User: The target is the DNA repair protein RadC from Clostridium.

Target sequence: MKDEQIKINIVSVKLVKEEKSLYCKITKPLDVVKVIKQLIGDKDREYLLVICLNVRNEINNISTVSIGSLNSSIVHPREVFKTAILSNSCSIILTHNHPGSSINPSNEDKNVTERIKEGGRILEIELLDHIIIGFDNPNYYSFKEHGII

Starting minibinder: SSLLLEIMELLLDIFPEVQDKDLQRKYIRRLAKFQNKEDKERFEKVRTVEELIEFLEDLIERRR

This is the structural model for those sequences.
Amino acid sequence: MKDEQIKINIVSVKLVKEEKSLYCKITKPLDVVKVIKQLIGDKDREYLLVICLNVRNEINNISTVSIGSLNSSIVHPREVFKTAILSNSCSIILTHNHPGSSINPSNEDKNVTERIKEGGRILEIELLDHIIIGFDNPNYYSFKEHGII
Amino acid sequence: SSLLLEIMELLLDIFPEVQDKDLQRKYIRRLAKFQNKEDKERFEKVRTVEELIEFLEDLIERRR
């Protein structure tokens, strides 16, 4: 099977269009896993990323929300939704990695997800899923697949 | 309660930098759904970007 490299524009807090890249349509959690592993690989720190999507579930941009252990008091809706609003996106996916191989959500992961889900309800920018990716682990945890959201 | 206020403050911060009036109106209209009838009716009378920003500032101040 051919090894495919996915190119995605990374947009800063200011909406800046630099180069056209390959668009990636997200139809299942594994699509997110592939994109994120290609983009940042396996990191030994926690990265929380937001993926902003258009009406066709194509990626508009991917932004780093925070680096370090997830904490609901540090993860502000502002940092998540700013790029979605500026890119005129209609939905988002949260994703983060666990430096170890564990993909089980922590209580803080759940708290962050619930707060962002409510922010999405107010803004009508739907949180479609939150996906946890482990270090050197082919599996993922999808909040939507587990009925949490 | 505090989440709605945080979102309103986010919009107030970014709207002056946005050059898209339709985008501004879209999100303020979405916020209006969480307001009382009087404020919803006030929104219907807003016509300019300056009035839209003033409307949002008033909503924020009353929730602080």

All structures and binding outcomes here are computational predictions, plausible estimates rather than measured results.

The first trial replaces Y with W at binder position 27. What happens?

Expert: The modelled interaction gets much weaker. Y27, in helix 2, rests against the target's I85, L123 and I125. W27 meets the same three, and binder L10 even gains contact with I85, so the contacts don't explain the loss. The larger ring may fit this hydrophobic patch less comfortably.

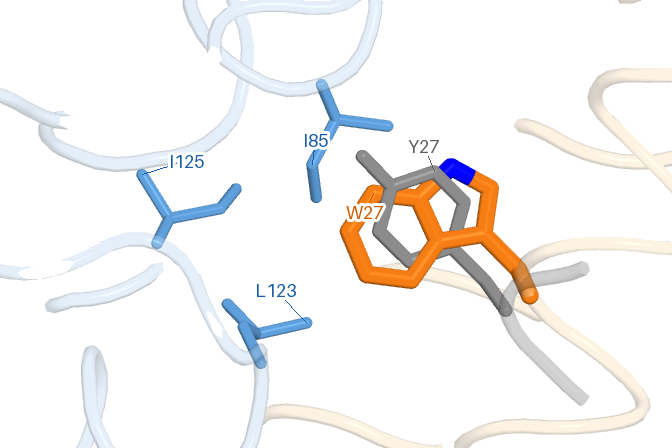
Y to W at position 27 near target I85, L123 and I125, with the old side chain gray, the new one orange and target residues blue. Dashes in these pictures mark polar contacts in a single prediction; the discussion ignores those that don't recur across predictions.

User: What about L to D at position 10, D to E at 13 and K to H at 33 together?

Expert: These are expected to reduce affinity sharply, and the binder has no reliable placement. In the incumbent, L10 lies against target R78, F81 and K82, while D13 and K33 form salt bridges with target R78 and E124. Putting a charge in place of a packed leucine could be costly, but the three effects can't be separated.

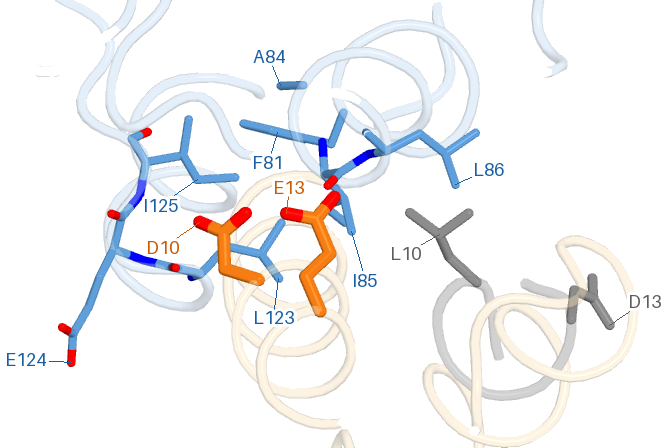
L to D at 10 and D to E at 13, overlaid on the incumbent's pose near target F81, I85 and L123.

User: And K to M at position 33 alone?

Expert: The modelled interaction weakens. K33, in helix 2, pairs with target E124, whereas uncharged M33 makes no lasting contact. That suggests the positive charge is useful here.

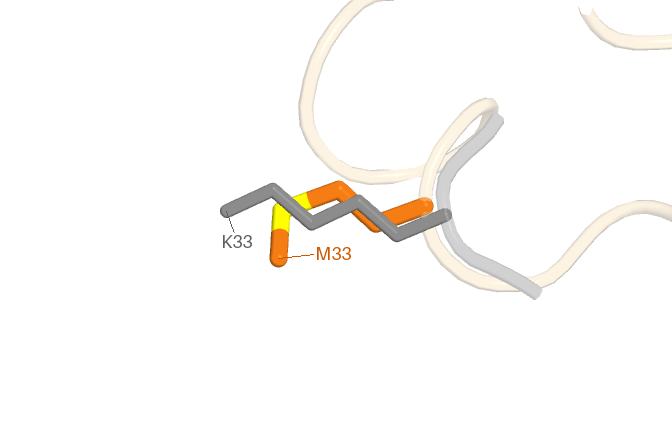
K to M at position 33, with no target residue close enough to draw.

User: How does L to F at position 31 fare?

Expert: A large reduction in affinity is expected. Both side chains only graze target I122, and binder L3 and L10 add contacts with target G119 and I85, so the contacts offer no explanation. Perhaps the ring is too bulky for this spot in helix 2.

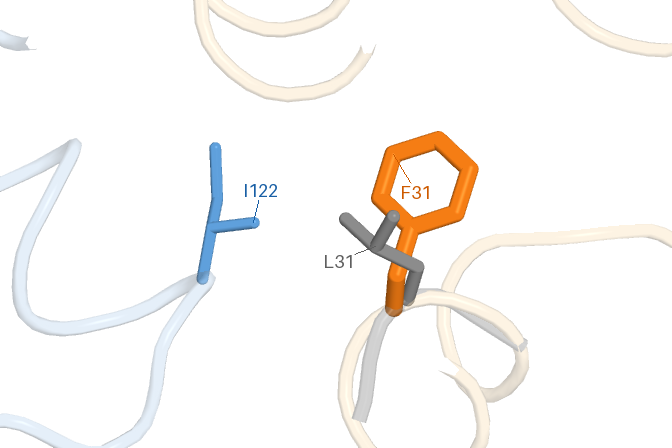
L to F at position 31, beside target I122.

User: What does R to S at position 30 do?

Expert: It makes the modelled interaction far weaker. From helix 2, R30 hydrogen-bonds to the backbone of target L123, and both leans on E124 and forms a salt bridge with it. Short, neutral S30 merely brushes I122 and E124. In helix 1, L3 and L4 also lose target I122, and I7 loses G119, so the arginine may steady the wider interface.

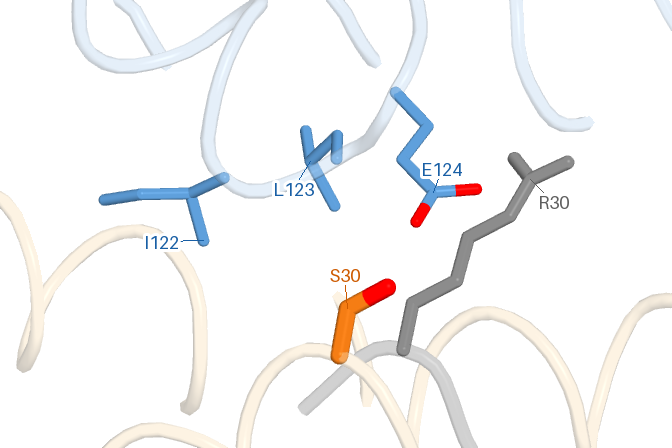
R to S at position 30, with target I122, L123 and E124.

User: And L to V at position 31?

Expert: This replacement is expected to enhance affinity, and the variant becomes the incumbent. Like leucine, V31 scarcely reaches target I122. The one gain is elsewhere, as binder D13 settles against target R78. Together with the phenylalanine result, this suggests that a smaller side chain lets the helices sit better, though the contacts don't establish it.

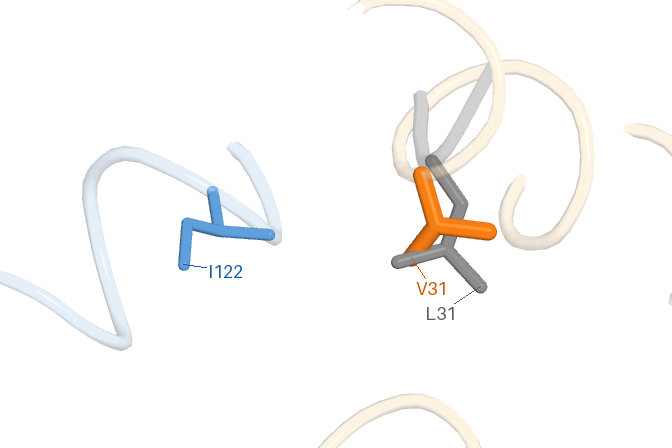
L to V at position 31, beside target I122.

User: With V31 in place, what about L to A at position 59?

Expert: The modelled interaction becomes much weaker, with no dependable binding position. L59, in helix 4, has no regular contact with the target, so the cause is presumably indirect. Trimming a leucine may loosen the binder's own core.

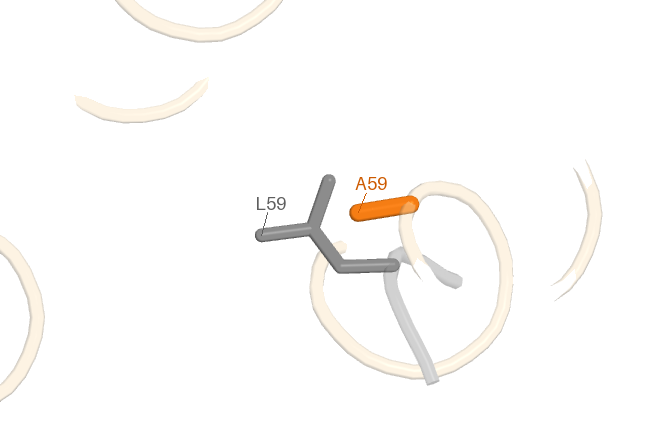
L to A at position 59, overlaid on the incumbent's pose, with no target residue close enough to draw.

User: Suppose we change L to K at position 3, D to N at 13 and L to F at 23?

Expert: Expected affinity falls steeply, and how the variant docks is uncertain. L3 nestles among target P77, R115, E118 and I122, D13 pairs with R78, and L23 skims I85 and N88. Lysine brings charge to a packing site, asparagine can't form the salt bridge, and phenylalanine adds bulk. Any of these could contribute.

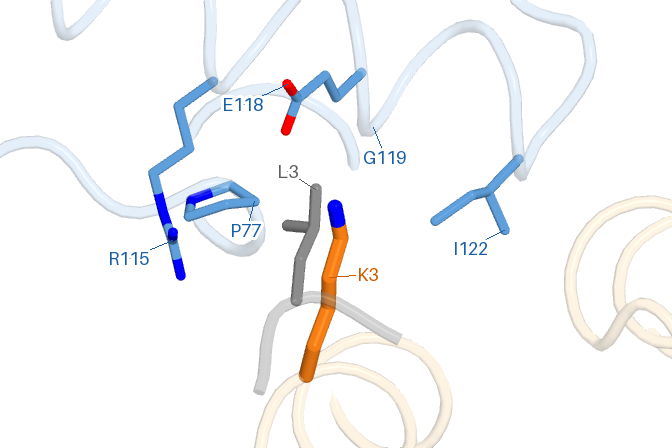
L to K at position 3, overlaid on the incumbent's pose near target P77, R115, E118 and I122.

User: How about E to P at position 50?

Expert: The modelled interaction stays about the same, so the incumbent remains. Neither residue engages the target from this spot in helix 4, although binder D13 loses its packing against target R78. Proline often disrupts helices, but seems tolerated here.

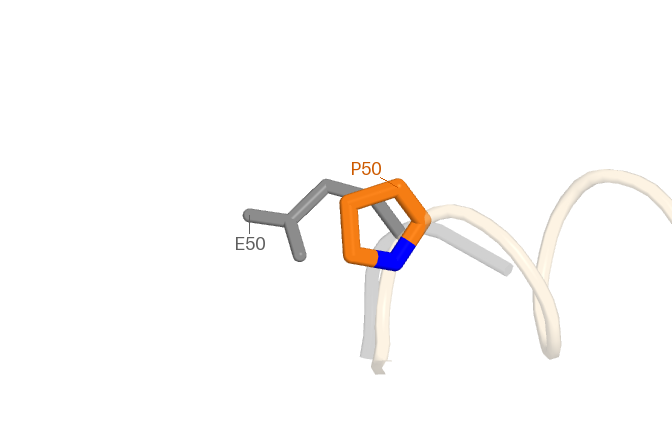
E to P at position 50, with no target residue close enough to draw.

User: What comes of I to L at position 7, L to E at 11 and I to T at 14?

Expert: The modelled interaction is far weaker, and no convincing arrangement emerges. All three lie along helix 1: I7 contacts target G119, I122 and L123, L11 grazes I85 and L123, and I14 meets K82, I85 and L86. Glutamate and threonine probably suit this largely hydrophobic surface poorly, but no single replacement can be blamed.

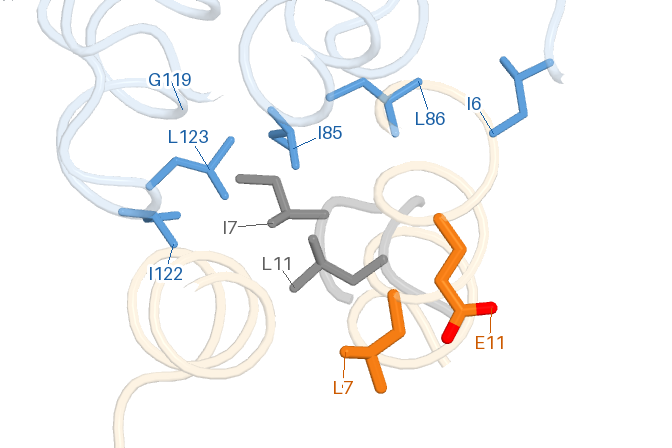
I to L at 7 and L to E at 11, overlaid on the incumbent's pose near target I85, I122 and L123.

User: And S to H at position 2, E to L at 6 and R to Y at 30?

Expert: The set is expected to reduce affinity greatly. Position 2 stays off the target. E6 had a salt bridge with target R115, while L6 touches H76 instead. Y30 still lies against target L123 and E124 but lacks arginine's hydrogen bond and salt bridge. Binder L3 also loses R115, and F34 gains R121. The new packing apparently fails to make up for the lost polar bonds.

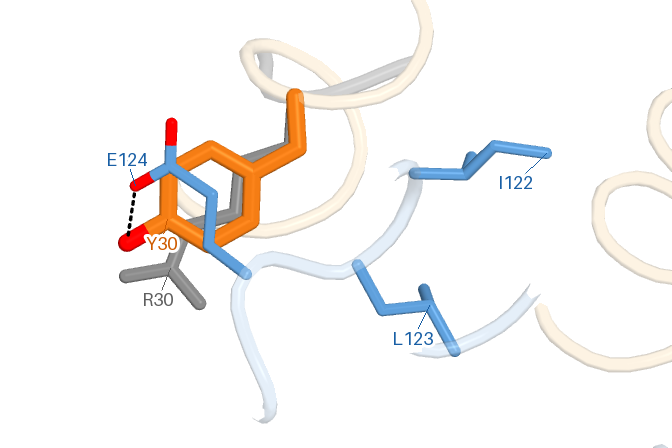
R to Y at position 30, with target I122, L123 and E124.

User: What about L to V at position 3, E to R at 9 and L to Q at 10?

Expert: The modelled interaction weakens greatly, leaving the binder's placement unresolved. Valine has less reach toward L3's partners, target P77, R115, E118 and I122. Glutamine makes position 10 polar where leucine lay along target R78 and K82, and R9 could repel R78, which E9 just touched. Their separate shares are unknown.

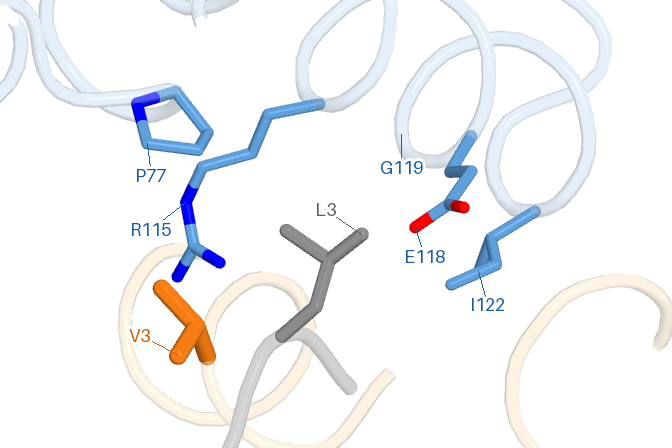
L to V at position 3, overlaid on the incumbent's pose near target P77, R115, E118 and I122.

User: How do L to N at position 4, E to K at 17 and R to Q at 30 turn out?

Expert: Affinity is expected to drop substantially. N4 only brushes target I122, where L4 sat snugly. E17 had no stable partner, but K17 brings a like charge near target K82. Q30 touches E124 without the salt bridge or the hydrogen bond to L123. Binder L3 and D13 also lose packing on target R115 and R78. This fits a need for R30, though all three replacements may matter.

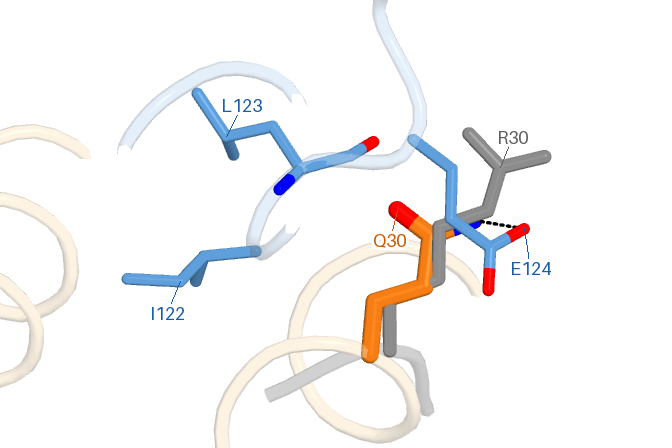
R to Q at position 30, with target I122, L123 and E124.

User: And E to Y at position 9?

Expert: Expected affinity is essentially unchanged, and the incumbent stays. E9 hardly touches target R78, and Y9 finds no consistent partner. Binder L10 gains target I85 while D13 loses packing against R78. Position 9 appears peripheral.

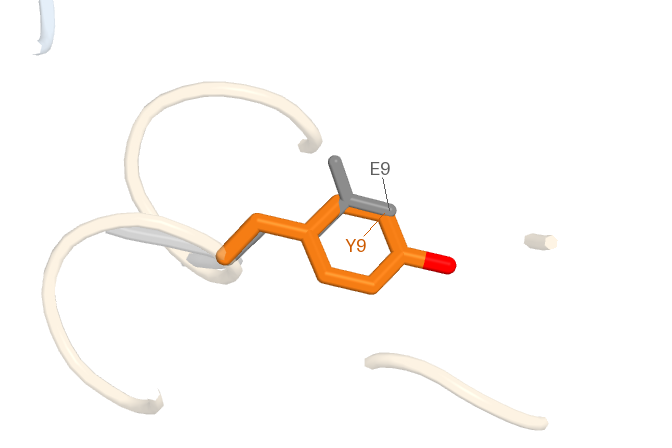
E to Y at position 9, with no target residue close enough to draw.

User: What about V to T at position 18?

Expert: It makes little difference to the modelled interaction and isn't kept. The two similarly shaped side chains each graze target L86 from a loop, probably too lightly for the added hydroxyl to matter.

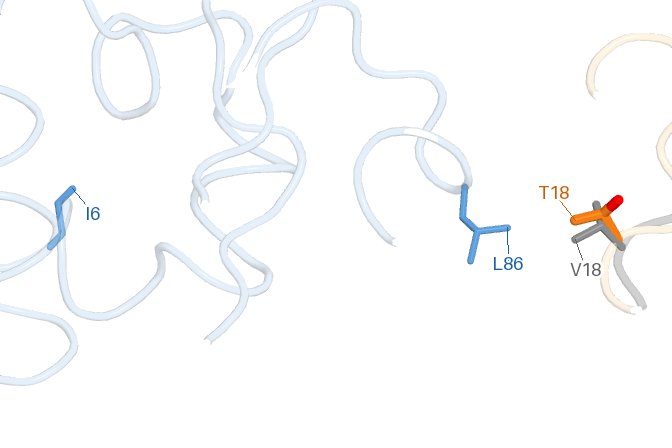
V to T at position 18, near target I6 and L86.

User: What happens with P to K at position 16, A to M at 32 and E to M at 44?

Expert: The modelled interaction gets stronger, and all three pass into the new incumbent. These positions, in helices 1, 2 and 3, make no sustained target contact before or after. However, binder L11 now rests on target L123 and E17 forms a salt bridge with K82, while D13 loses packing against R78. Removing proline might let neighboring E17 reposition, but no replacement can be credited alone.

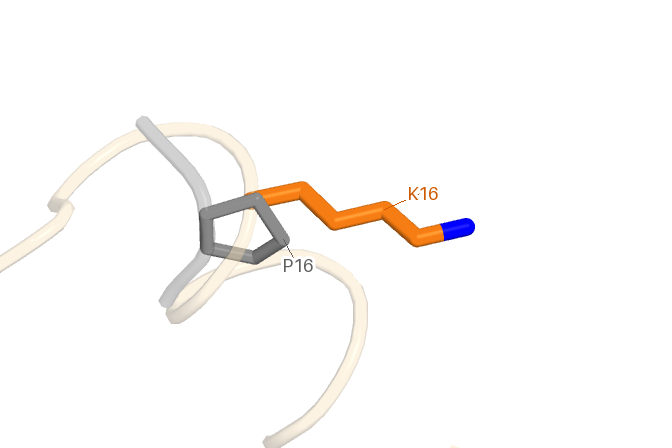
P to K at position 16, with no target residue close enough to draw.

User: On that incumbent, what does S to K at position 1 do?

Expert: No real change in affinity is expected, so S1 stays. Neither side chain holds onto the target from the chain's tip, and an added contact between binder L10 and target K82 brings no evident benefit.

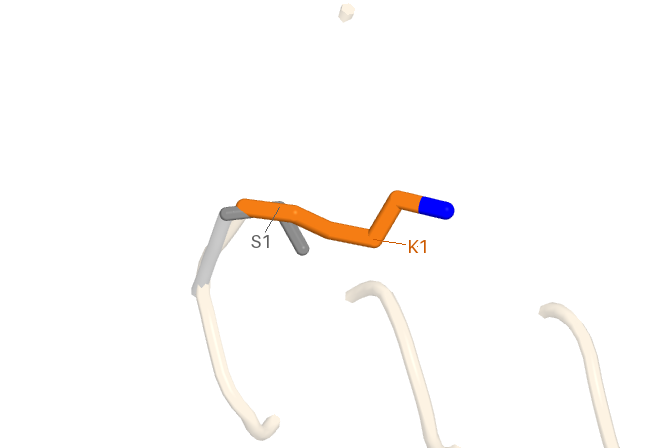
S to K at position 1, with no target residue close enough to draw.

User: And L to P at position 10, I to N at 14 and Q to M at 19?

Expert: The modelled interaction gets much weaker, with no trustworthy fit to the target. L10 lay against target R78 and I14 against K82 and I85, while Q19 sat in a loop without a steady partner. Proline could kink helix 1, and asparagine removes hydrophobic surface, though neither is tested alone.

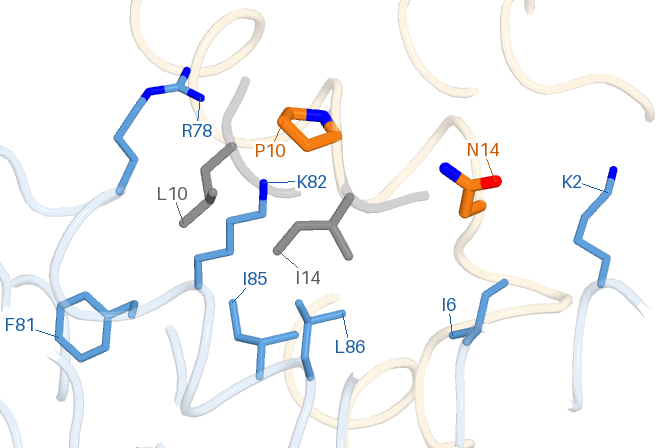
L to P at 10 and I to N at 14, overlaid on the incumbent's pose near target R78, K82 and I85.

User: Which design is best overall?

Expert: The one carrying L to V at position 31, P to K at 16, A to M at 32 and E to M at 44. Its modelled interaction is far stronger than the starting design's, and its interface is predicted with confidence.

Its sequence: SSLLLEIMELLLDIFKEVQDKDLQRKYIRRVMKFQNKEDKERFMKVRTVEELIEFLEDLIERRR

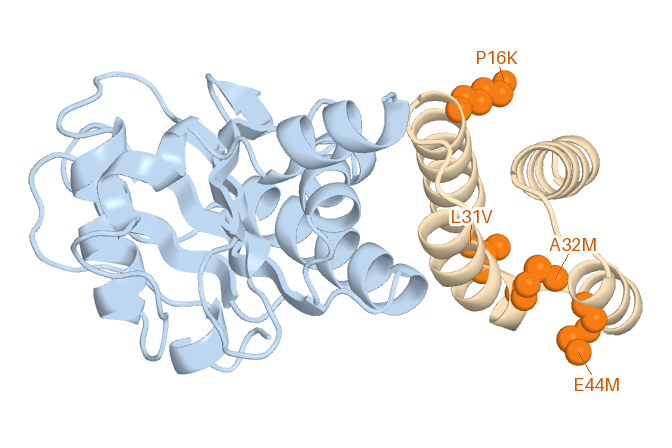
The final complex, with the target pale blue, the binder pale orange and side chains that differ from the start as orange spheres.

User: What does this target want from a binder?

Expert: The predictions favor a hydrophobic face bordered by complementary charges. Binder L3, L4, I7, L10, L11 and I14 in helix 1, with Y27 and F34 in helix 2, cover a target patch that includes P77, I85, I122, L123 and I125. Tyrosine is preferred to tryptophan at 27.

Around that patch, acidic E6, D13 and E17 pair with target R115, R78 and K82, and K26 hydrogen-bonds to N88. R30 and K33 both pair with target E124, and R30 also bonds to the backbone of L123. These two have the most direct support, since replacing either alone reduces predicted affinity.

Positions with little or no contact matter too: the predictions favor valine over leucine or phenylalanine at 31, leucine over alanine at 59, and K16, M32 and M44 as a set. They argue against losing the positive charge at 30 or 33 and, on evidence from combined replacements only, against polar residues or proline on helix 1's hydrophobic face and a positive charge beside target K82.